# Reading the interface between a minibinder and sigma-24

The target, RNA polymerase subunit sigma-24 from Elstera: MSLPAPLIAAAQAGDAAALADLLTRSQPDIRRYAQRYCARSADIDDAMQDALIAVTRRLGQLRQVGAFTGWLVQIVRRACLRALSPLFGFETIEERDELFYHHPTPEGLRYDLARSLAALQPLDRQILVLRDFEQYRLTEVATTVRLSLPAVKSRLHRARAKVRADLLGLDAPSGPA

The starting minibinder, 63 residues long: METSKEFIRRFFLELLRRVYRNLEAEIRELAAAGGEGTEEMQFLREERADVLAEIREEEEALR

In silico complex, binder last:
Amino acid sequence: MSLPAPLIAAAQAGDAAALADLLTRSQPDIRRYAQRYCARSADIDDAMQDALIAVTRRLGQLRQVGAFTGWLVQIVRRACLRALSPLFGFETIEERDELFYHHPTPEGLRYDLARSLAALQPLDRQILVLRDFEQYRLTEVATTVRLSLPAVKSRLHRARAKVRADLLGLDAPSGPA
Amino acid sequence: METSKEFIRRFFLELLRRVYRNLEAEIRELAAAGGEGTEEMQFLREERADVLAEIREEEEALR
């Protein structure tokens, strides 16, 4: 199913709600492509997380919104290849652009968001992605990651707070006080 | 209109609103399955309240 061209264009132009909507609506397609292209089913979740981050970071590089589907497929294929061999993946986020200035442009803001998501501990990122982007039920998240519901809630809250604090320039609460 | 703070708040607000709607559905489904008095129901209702509080905080900051 193709996503609406106006949604893709709005997300590119810096509409934050459009970006969130695009990322969540893309998840069924990202999962379908990962199921097709990843050699191992164990790699699918990691590839989906990598693809989400890559879409967030690189959406501004998509020159024609009509190419979104083919572009997304290539992102997922690269994520699956990275799961097979870390040496075939991206070397660092910083490789793409040495113009790392925290200017409030749509590209800079998406880059910062992608960096913050990538900086989460892998388990915390998986929980955040399953719950907030893939819309899994809390019980399904808990089953998938083999944690109790309270542990999932604690990690999810921490992950959300960490990303928000990183991007807003605030220190995350240094513990309950 | 392009401050980084406004962008981040709008991004999370959209995600949180989706999470809230999913929690509403989860609570309805658990209740229909006879789970009204379970620890799971209590946990979901507390999470719904927490998410709603986060939504209100983001909305207030965007005014």

The binder has two helices. Helix 1 lays nonpolar side chains against target residues including Leu19, Leu109, Phe133 and Leu167. Helix 2 faces target Leu138 and the basic Lys153, Arg160 and Arg164.

All structures and outcomes here are computed rather than measured. Each mutant makes substitutions in the running best binder, initially the starting design, and is compared with it.

## The helix 1 face and the acidic contacts

The first mutant combines p.Lys5Phe and p.Glu14Leu. Binder Lys5 rests on target Leu168, while Glu14 touches target Ala17 and Ala20, near the like-charged Asp21. Predicted binding verdict: much worsened. The mutant cannot be placed reliably on the target, and the old contacts do not explain why.

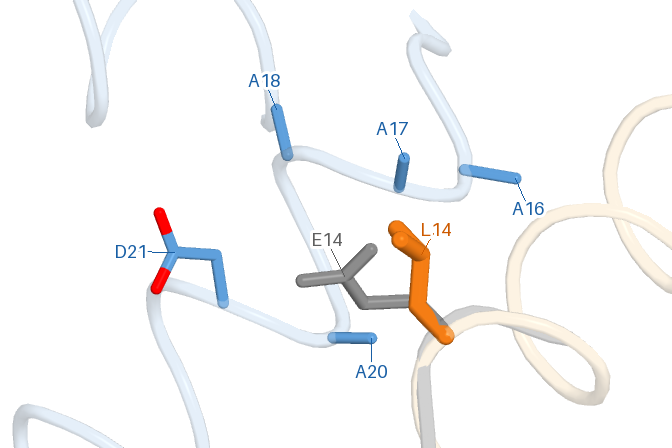
Substitution p.Glu14Leu, overlaid on the earlier pose, with the old side chain gray, the new one orange and target residues including Ala17, Ala20 and Asp21 blue. Dashes in these pictures mark polar contacts in a single prediction; some don't hold up in repeat predictions, and the text doesn't count them.

Next come p.Phe11Glu and p.Arg18Glu. Binder Phe11 sits among target Leu19, Ala20, Leu23, Leu113 and Phe133, and Arg18 forms a salt bridge with target Asp21. My guess, from the model, is that the pair greatly weakens binding. No dependable pose emerges. Burying a charge or turning an ion pair into a repulsion could each be responsible.

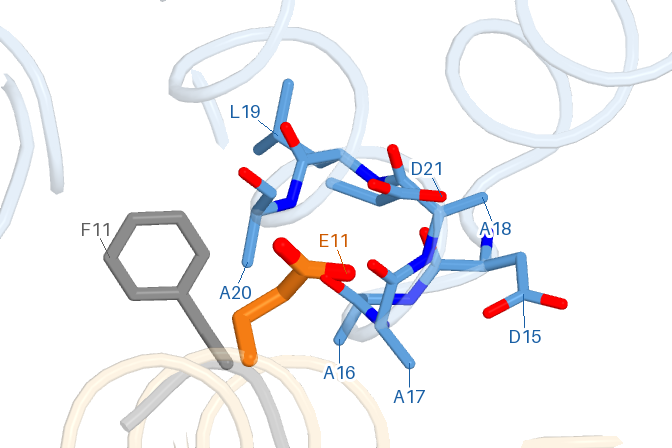
Substitution p.Phe11Glu on the earlier pose, beside target Leu19 and Ala20.

Consider p.Leu15Met, p.Glu47Gln and p.Asp50Ala together. Binder Leu15 touches target Ala20 and Phe133, while Glu47 and Asp50 pair with target Arg160 and Lys153, respectively. One would expect this mutant to bind far more weakly than the running best. Its placement is uncertain, perhaps because helix 2 loses charge facing a basic surface.

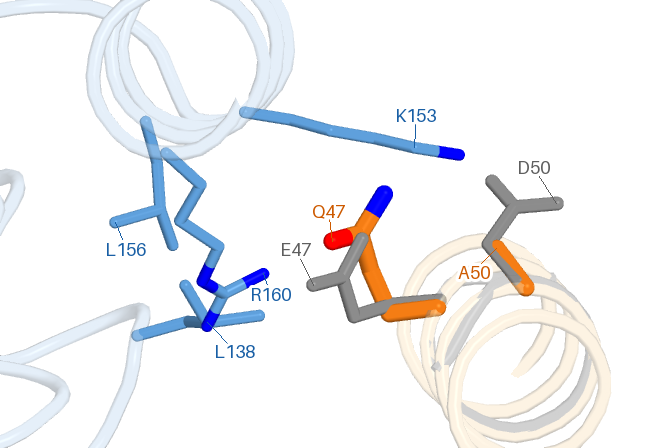
Substitutions p.Glu47Gln and p.Asp50Ala on the earlier pose, with target Lys153 and Arg160.

Substitutions p.Phe11Leu, p.Leu15Met and p.Leu16Ile alter the binder's neighbours of target Phe133, along with Leu16, which lies against target Arg160. The computed verdict is sharply reduced binding, with no clear pose. All three positions stay nonpolar, which suggests that shape matters as well as hydrophobicity.

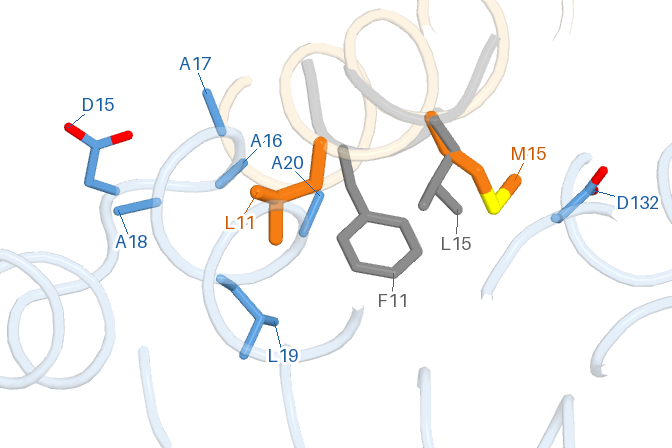
Substitutions p.Phe11Leu and p.Leu15Met on the earlier pose, near target Leu19, Ala20 and Asp132.

With p.Glu26Gln and p.Glu47Val, the residues replaced are the salt-bridge partners of target Arg131 and Arg160. This mutant is predicted to show much weaker binding than the running best. It finds no convincing position, plausibly because neutral side chains cannot offset the arginines' charge.

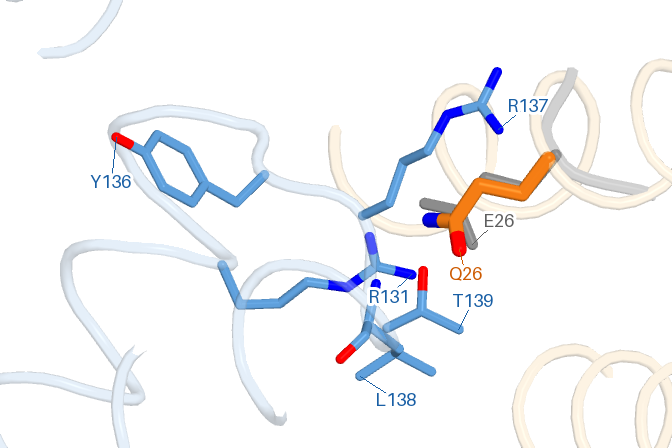
Substitution p.Glu26Gln on the earlier pose, with target Arg131 and Arg137.

Now take p.Phe11Met, in the nonpolar cluster around target Leu113, and p.Glu26Arg, at the bridge to target Arg131. The pair severely compromises modelled affinity and leaves the pose unresolved. Either losing the ring or placing arginine among target arginines could account for this.

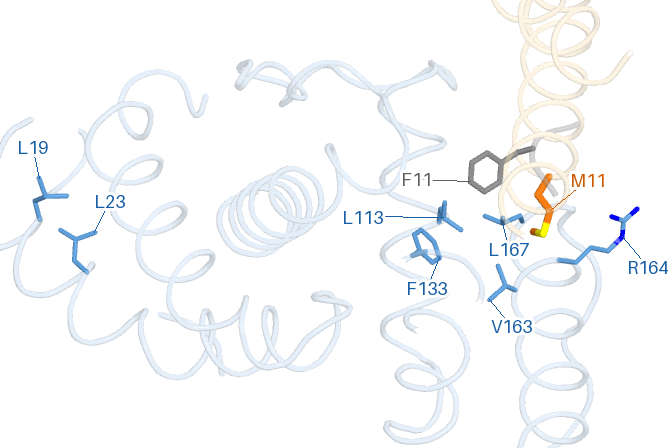
Substitution p.Phe11Met among target Leu19, Leu23, Leu113 and Phe133.

## The N-terminal half of helix 1

On its own, p.Glu14Val replaces the acid beside target Ala17, Ala20 and Asp21. Predicted binding verdict: much worsened. The binder shifts, the valine makes no lasting contact, and binder Phe7 leaves target Gly14 and Ala16. Removing an apparent repulsion need not help; valine's poor helix propensity may contribute here.

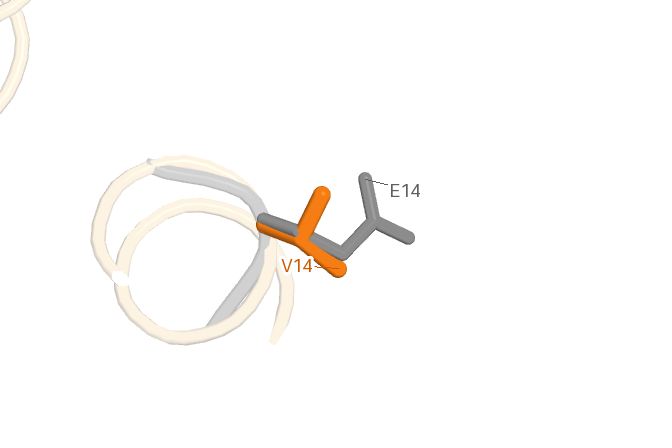
Substitution p.Glu14Val, with the old binder overlaid on the new pose and no target residue near enough to draw.

Substitution p.Leu15Asn puts an amide where leucine meets target Ala20 and Phe133. My prediction is that it weakens binding greatly. In a shifted pose, the asparagine only grazes target Leu87 and Phe133. A short polar group probably covers this nonpolar surface poorly.

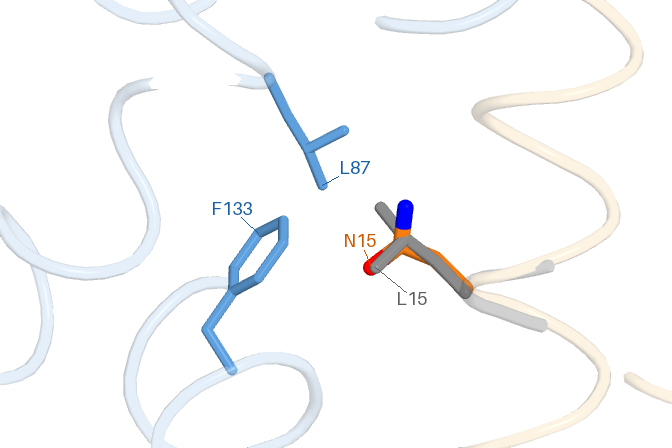
Substitution p.Leu15Asn in the new pose, near target Leu87 and Phe133.

In p.Phe12Lys, the outgoing ring lies against target Val163 and Arg164. One would expect this mutant to bind far more weakly than the running best. No trustworthy pose results. Lysine likely sacrifices ring packing while bringing positive charge up to the target's arginines.

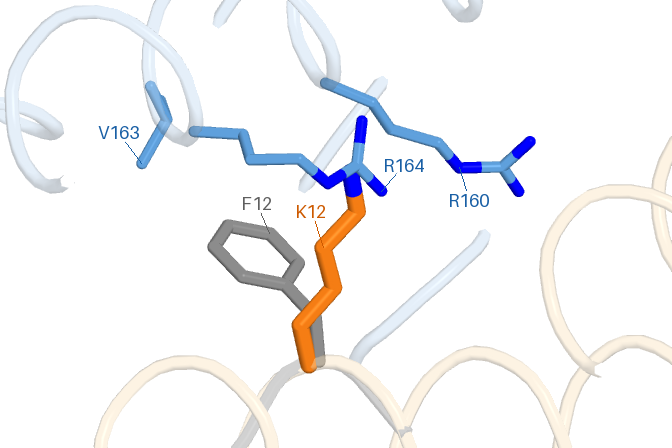
Substitution p.Phe12Lys on the earlier pose, with target Arg160, Val163 and Arg164.

Substitution p.Phe7Met replaces a ring touching target Gly14, Ala16, Leu19 and Leu109. The computed verdict is reduced binding, though less drastically. Methionine reaches target Pro106 and Leu109 as the binder moves, and binder Phe11 loses target Leu19, Ala20 and Leu23. The rigid ring may help seat this end of the helix.

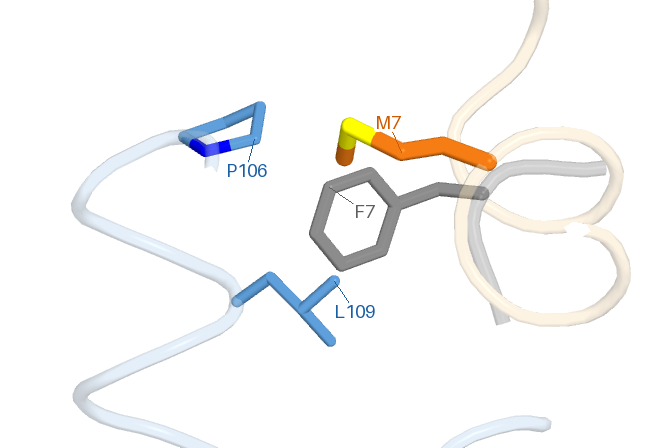
Substitution p.Phe7Met in the new pose, with target Pro106 and Leu109.

## Around target Leu138 and Lys153

Substitution p.Glu47Leu changes only the acid that touches target Leu138 and Lys153 and pairs with Arg160. The mutant is expected to show much weaker binding than the running best, and its pose is indeterminate. Leucine could still offer packing, so the missing charge is the likelier cause.

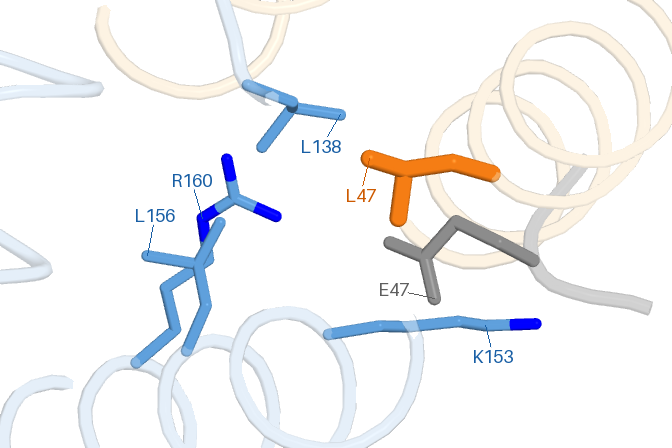
Substitution p.Glu47Leu among target Leu138, Lys153, Leu156 and Arg160.

Another mutant carries p.Glu26Leu, p.Phe43Asn and p.Glu58Ala. The two acids pair with target Arg131 and Arg164, and the ring covers target Leu138, Leu149, Pro150 and Lys153. The combination severely compromises predicted affinity. Without a reliable pose, the lost salt bridges are only suspects.

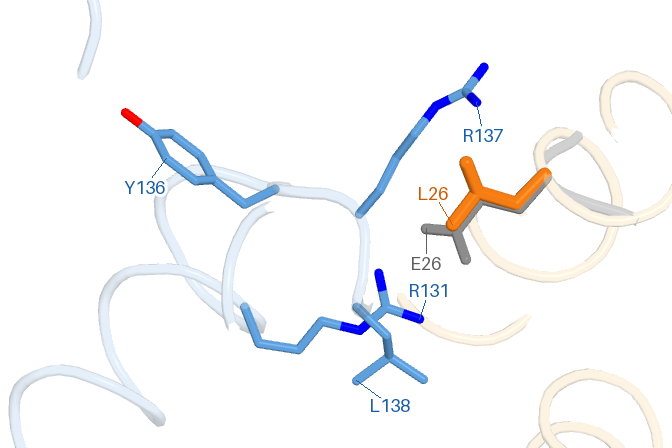
Substitution p.Glu26Leu on the earlier pose, beside target Arg131, Arg137 and Leu138.

Alone, p.Phe43Thr replaces that same ring on the Leu138 patch of the target. Predicted binding verdict: improved, making this the running best. Threonine keeps target Leu138, Leu149 and Lys153 but releases Pro150. Binder Glu47 gains a salt bridge to target Arg131, despite nearing the acidic Asp132. A smaller side chain may let helix 2 settle into this pairing.

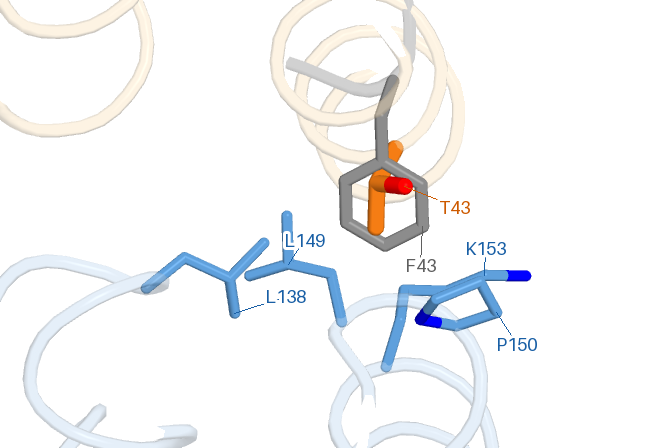
Substitution p.Phe43Thr with target Leu138, Leu149, Pro150 and Lys153.

## The target's Arg160 helix and neighbouring surfaces

On this background come p.Phe12Trp, p.Glu29Asp and p.Glu40Leu. Binder Phe12 now touches target Val163, Arg164 and Leu167, Glu29 pairs with target Arg137, and Glu40 meets target Thr139. My guess, following the calculation, is that the trio strengthens binding, and all three carry forward.

The pose shifts. Tryptophan adds target Arg160, leucine adds target Leu138 and Leu149, and aspartate only brushes target Arg137. Binder Glu26 gains a hydrogen bond to the backbone of target Leu138. Broader packing is a plausible reason, although no one substitution can be credited.

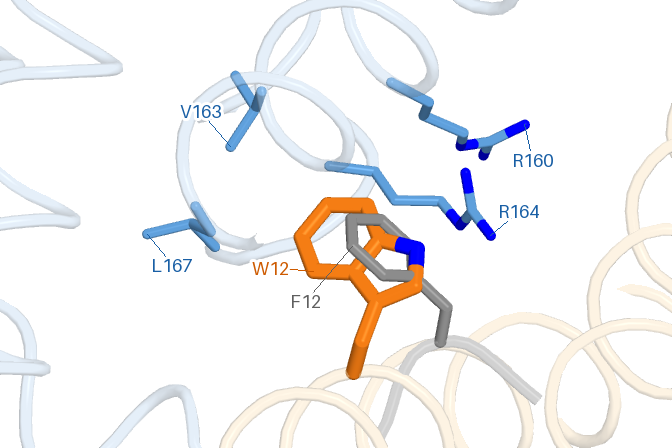
Substitution p.Phe12Trp against target Arg160, Val163, Arg164 and Leu167.

Next are p.Asn22Gly, p.Glu39Val and p.Glu47Trp. Binder Asn22 skims target Gln135, Glu39 rests on target Pro150, and Glu47 bridges target Arg131 and Arg160. One would expect far weaker binding than with the running best. The model cannot settle on a pose. Losing the bridging acid probably matters, and glycine may also loosen helix 1.

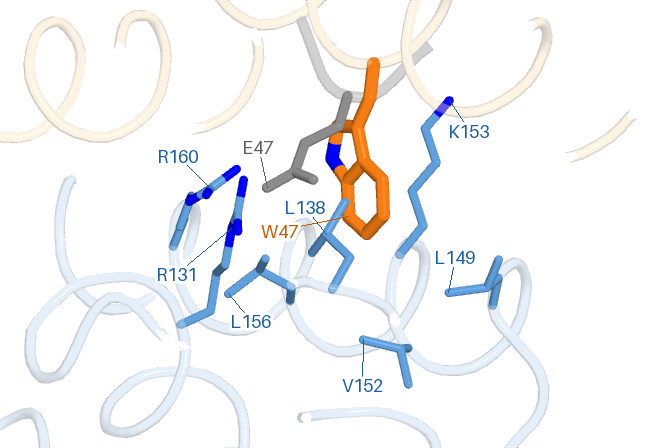
Substitution p.Glu47Trp among target Arg131, Leu138, Lys153 and Arg160.

Now consider p.Phe11Trp with p.Glu54Met. In the current pose, binder Phe11 contacts target Phe88, Phe90 and Leu109, and Glu54 hydrogen-bonds to target His157. The computed verdict is improved binding, so this becomes the running best. Tryptophan keeps the old ring's partners and adds target Leu113, while methionine trades the hydrogen bond for packing against target Arg160. Either may help by covering more surface.

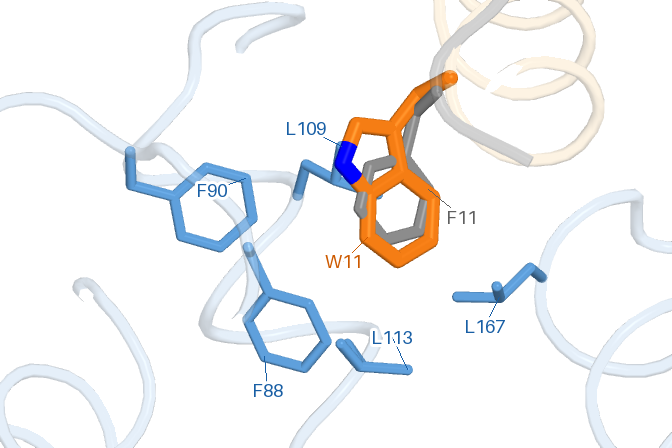
Substitution p.Phe11Trp with target Phe88, Phe90, Leu109 and Leu113.

Substitutions p.Ile8Leu and p.Glu47Gln replace a contact with target Leu109, Leu167 and Leu168, and the acid between target Arg131 and Arg160. This mutant is predicted to show much weaker binding than the running best. Leucine exchanges target Leu168 for Asp112, and glutamine manages only a hydrogen bond to target Arg131. Both may cost something, but the lost charge fits every other mutant at binder position 47.

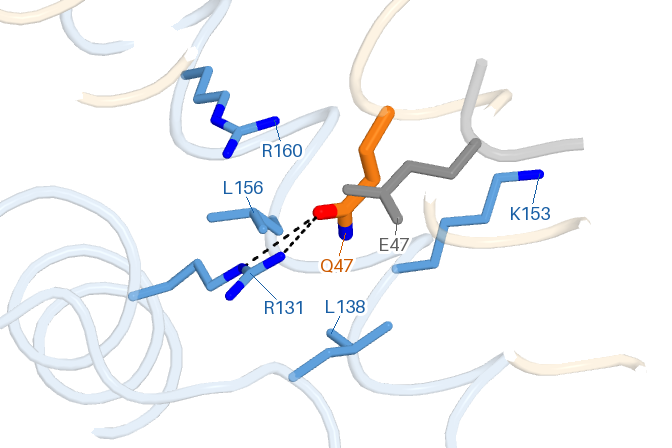
Substitution p.Glu47Gln with target Arg131, Lys153 and Arg160.

## The whole interface

The best design overall carries p.Phe11Trp, p.Phe12Trp, p.Glu29Asp, p.Glu40Leu, p.Phe43Thr and p.Glu54Met. It is predicted to bind far better than the start, and its interface is modelled with confidence.

Its sequence: METSKEFIRRWWLELLRRVYRNLEAEIRDLAAAGGEGTELMQTLREERADVLAMIREEEEALR

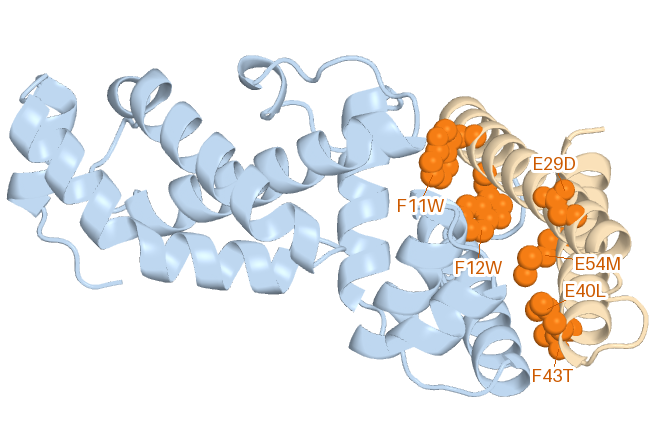
The final complex, with the target pale blue, the binder pale orange and side chains that differ from the start as orange spheres.

The predictions favor large aromatics at binder positions 11 and 12. One faces target Phe88, Phe90, Leu109 and Leu113, and the other lies along the target helix from Arg160 to Leu167. Binder Phe7, Ile8 and Leu15 complete this nonpolar face. Against target Leu138 and Leu149, the models prefer threonine to phenylalanine at binder position 43 and accommodate leucine at 40. Of the retained substitutions, only p.Phe43Thr is tested alone.

The predictions also favor acids opposite the target's basic residues, above all binder Glu47 between target Arg131 and Arg160. In the final model, binder Glu26 pairs with target Arg131, Asp29 with target Arg137, Glu46 with target Lys153, and Glu57 and Glu58 with target Arg164. The models argue against neutralizing binder position 47, putting valine at 14, shrinking the aromatics of helix 1, or introducing polar or charged side chains into its nonpolar face.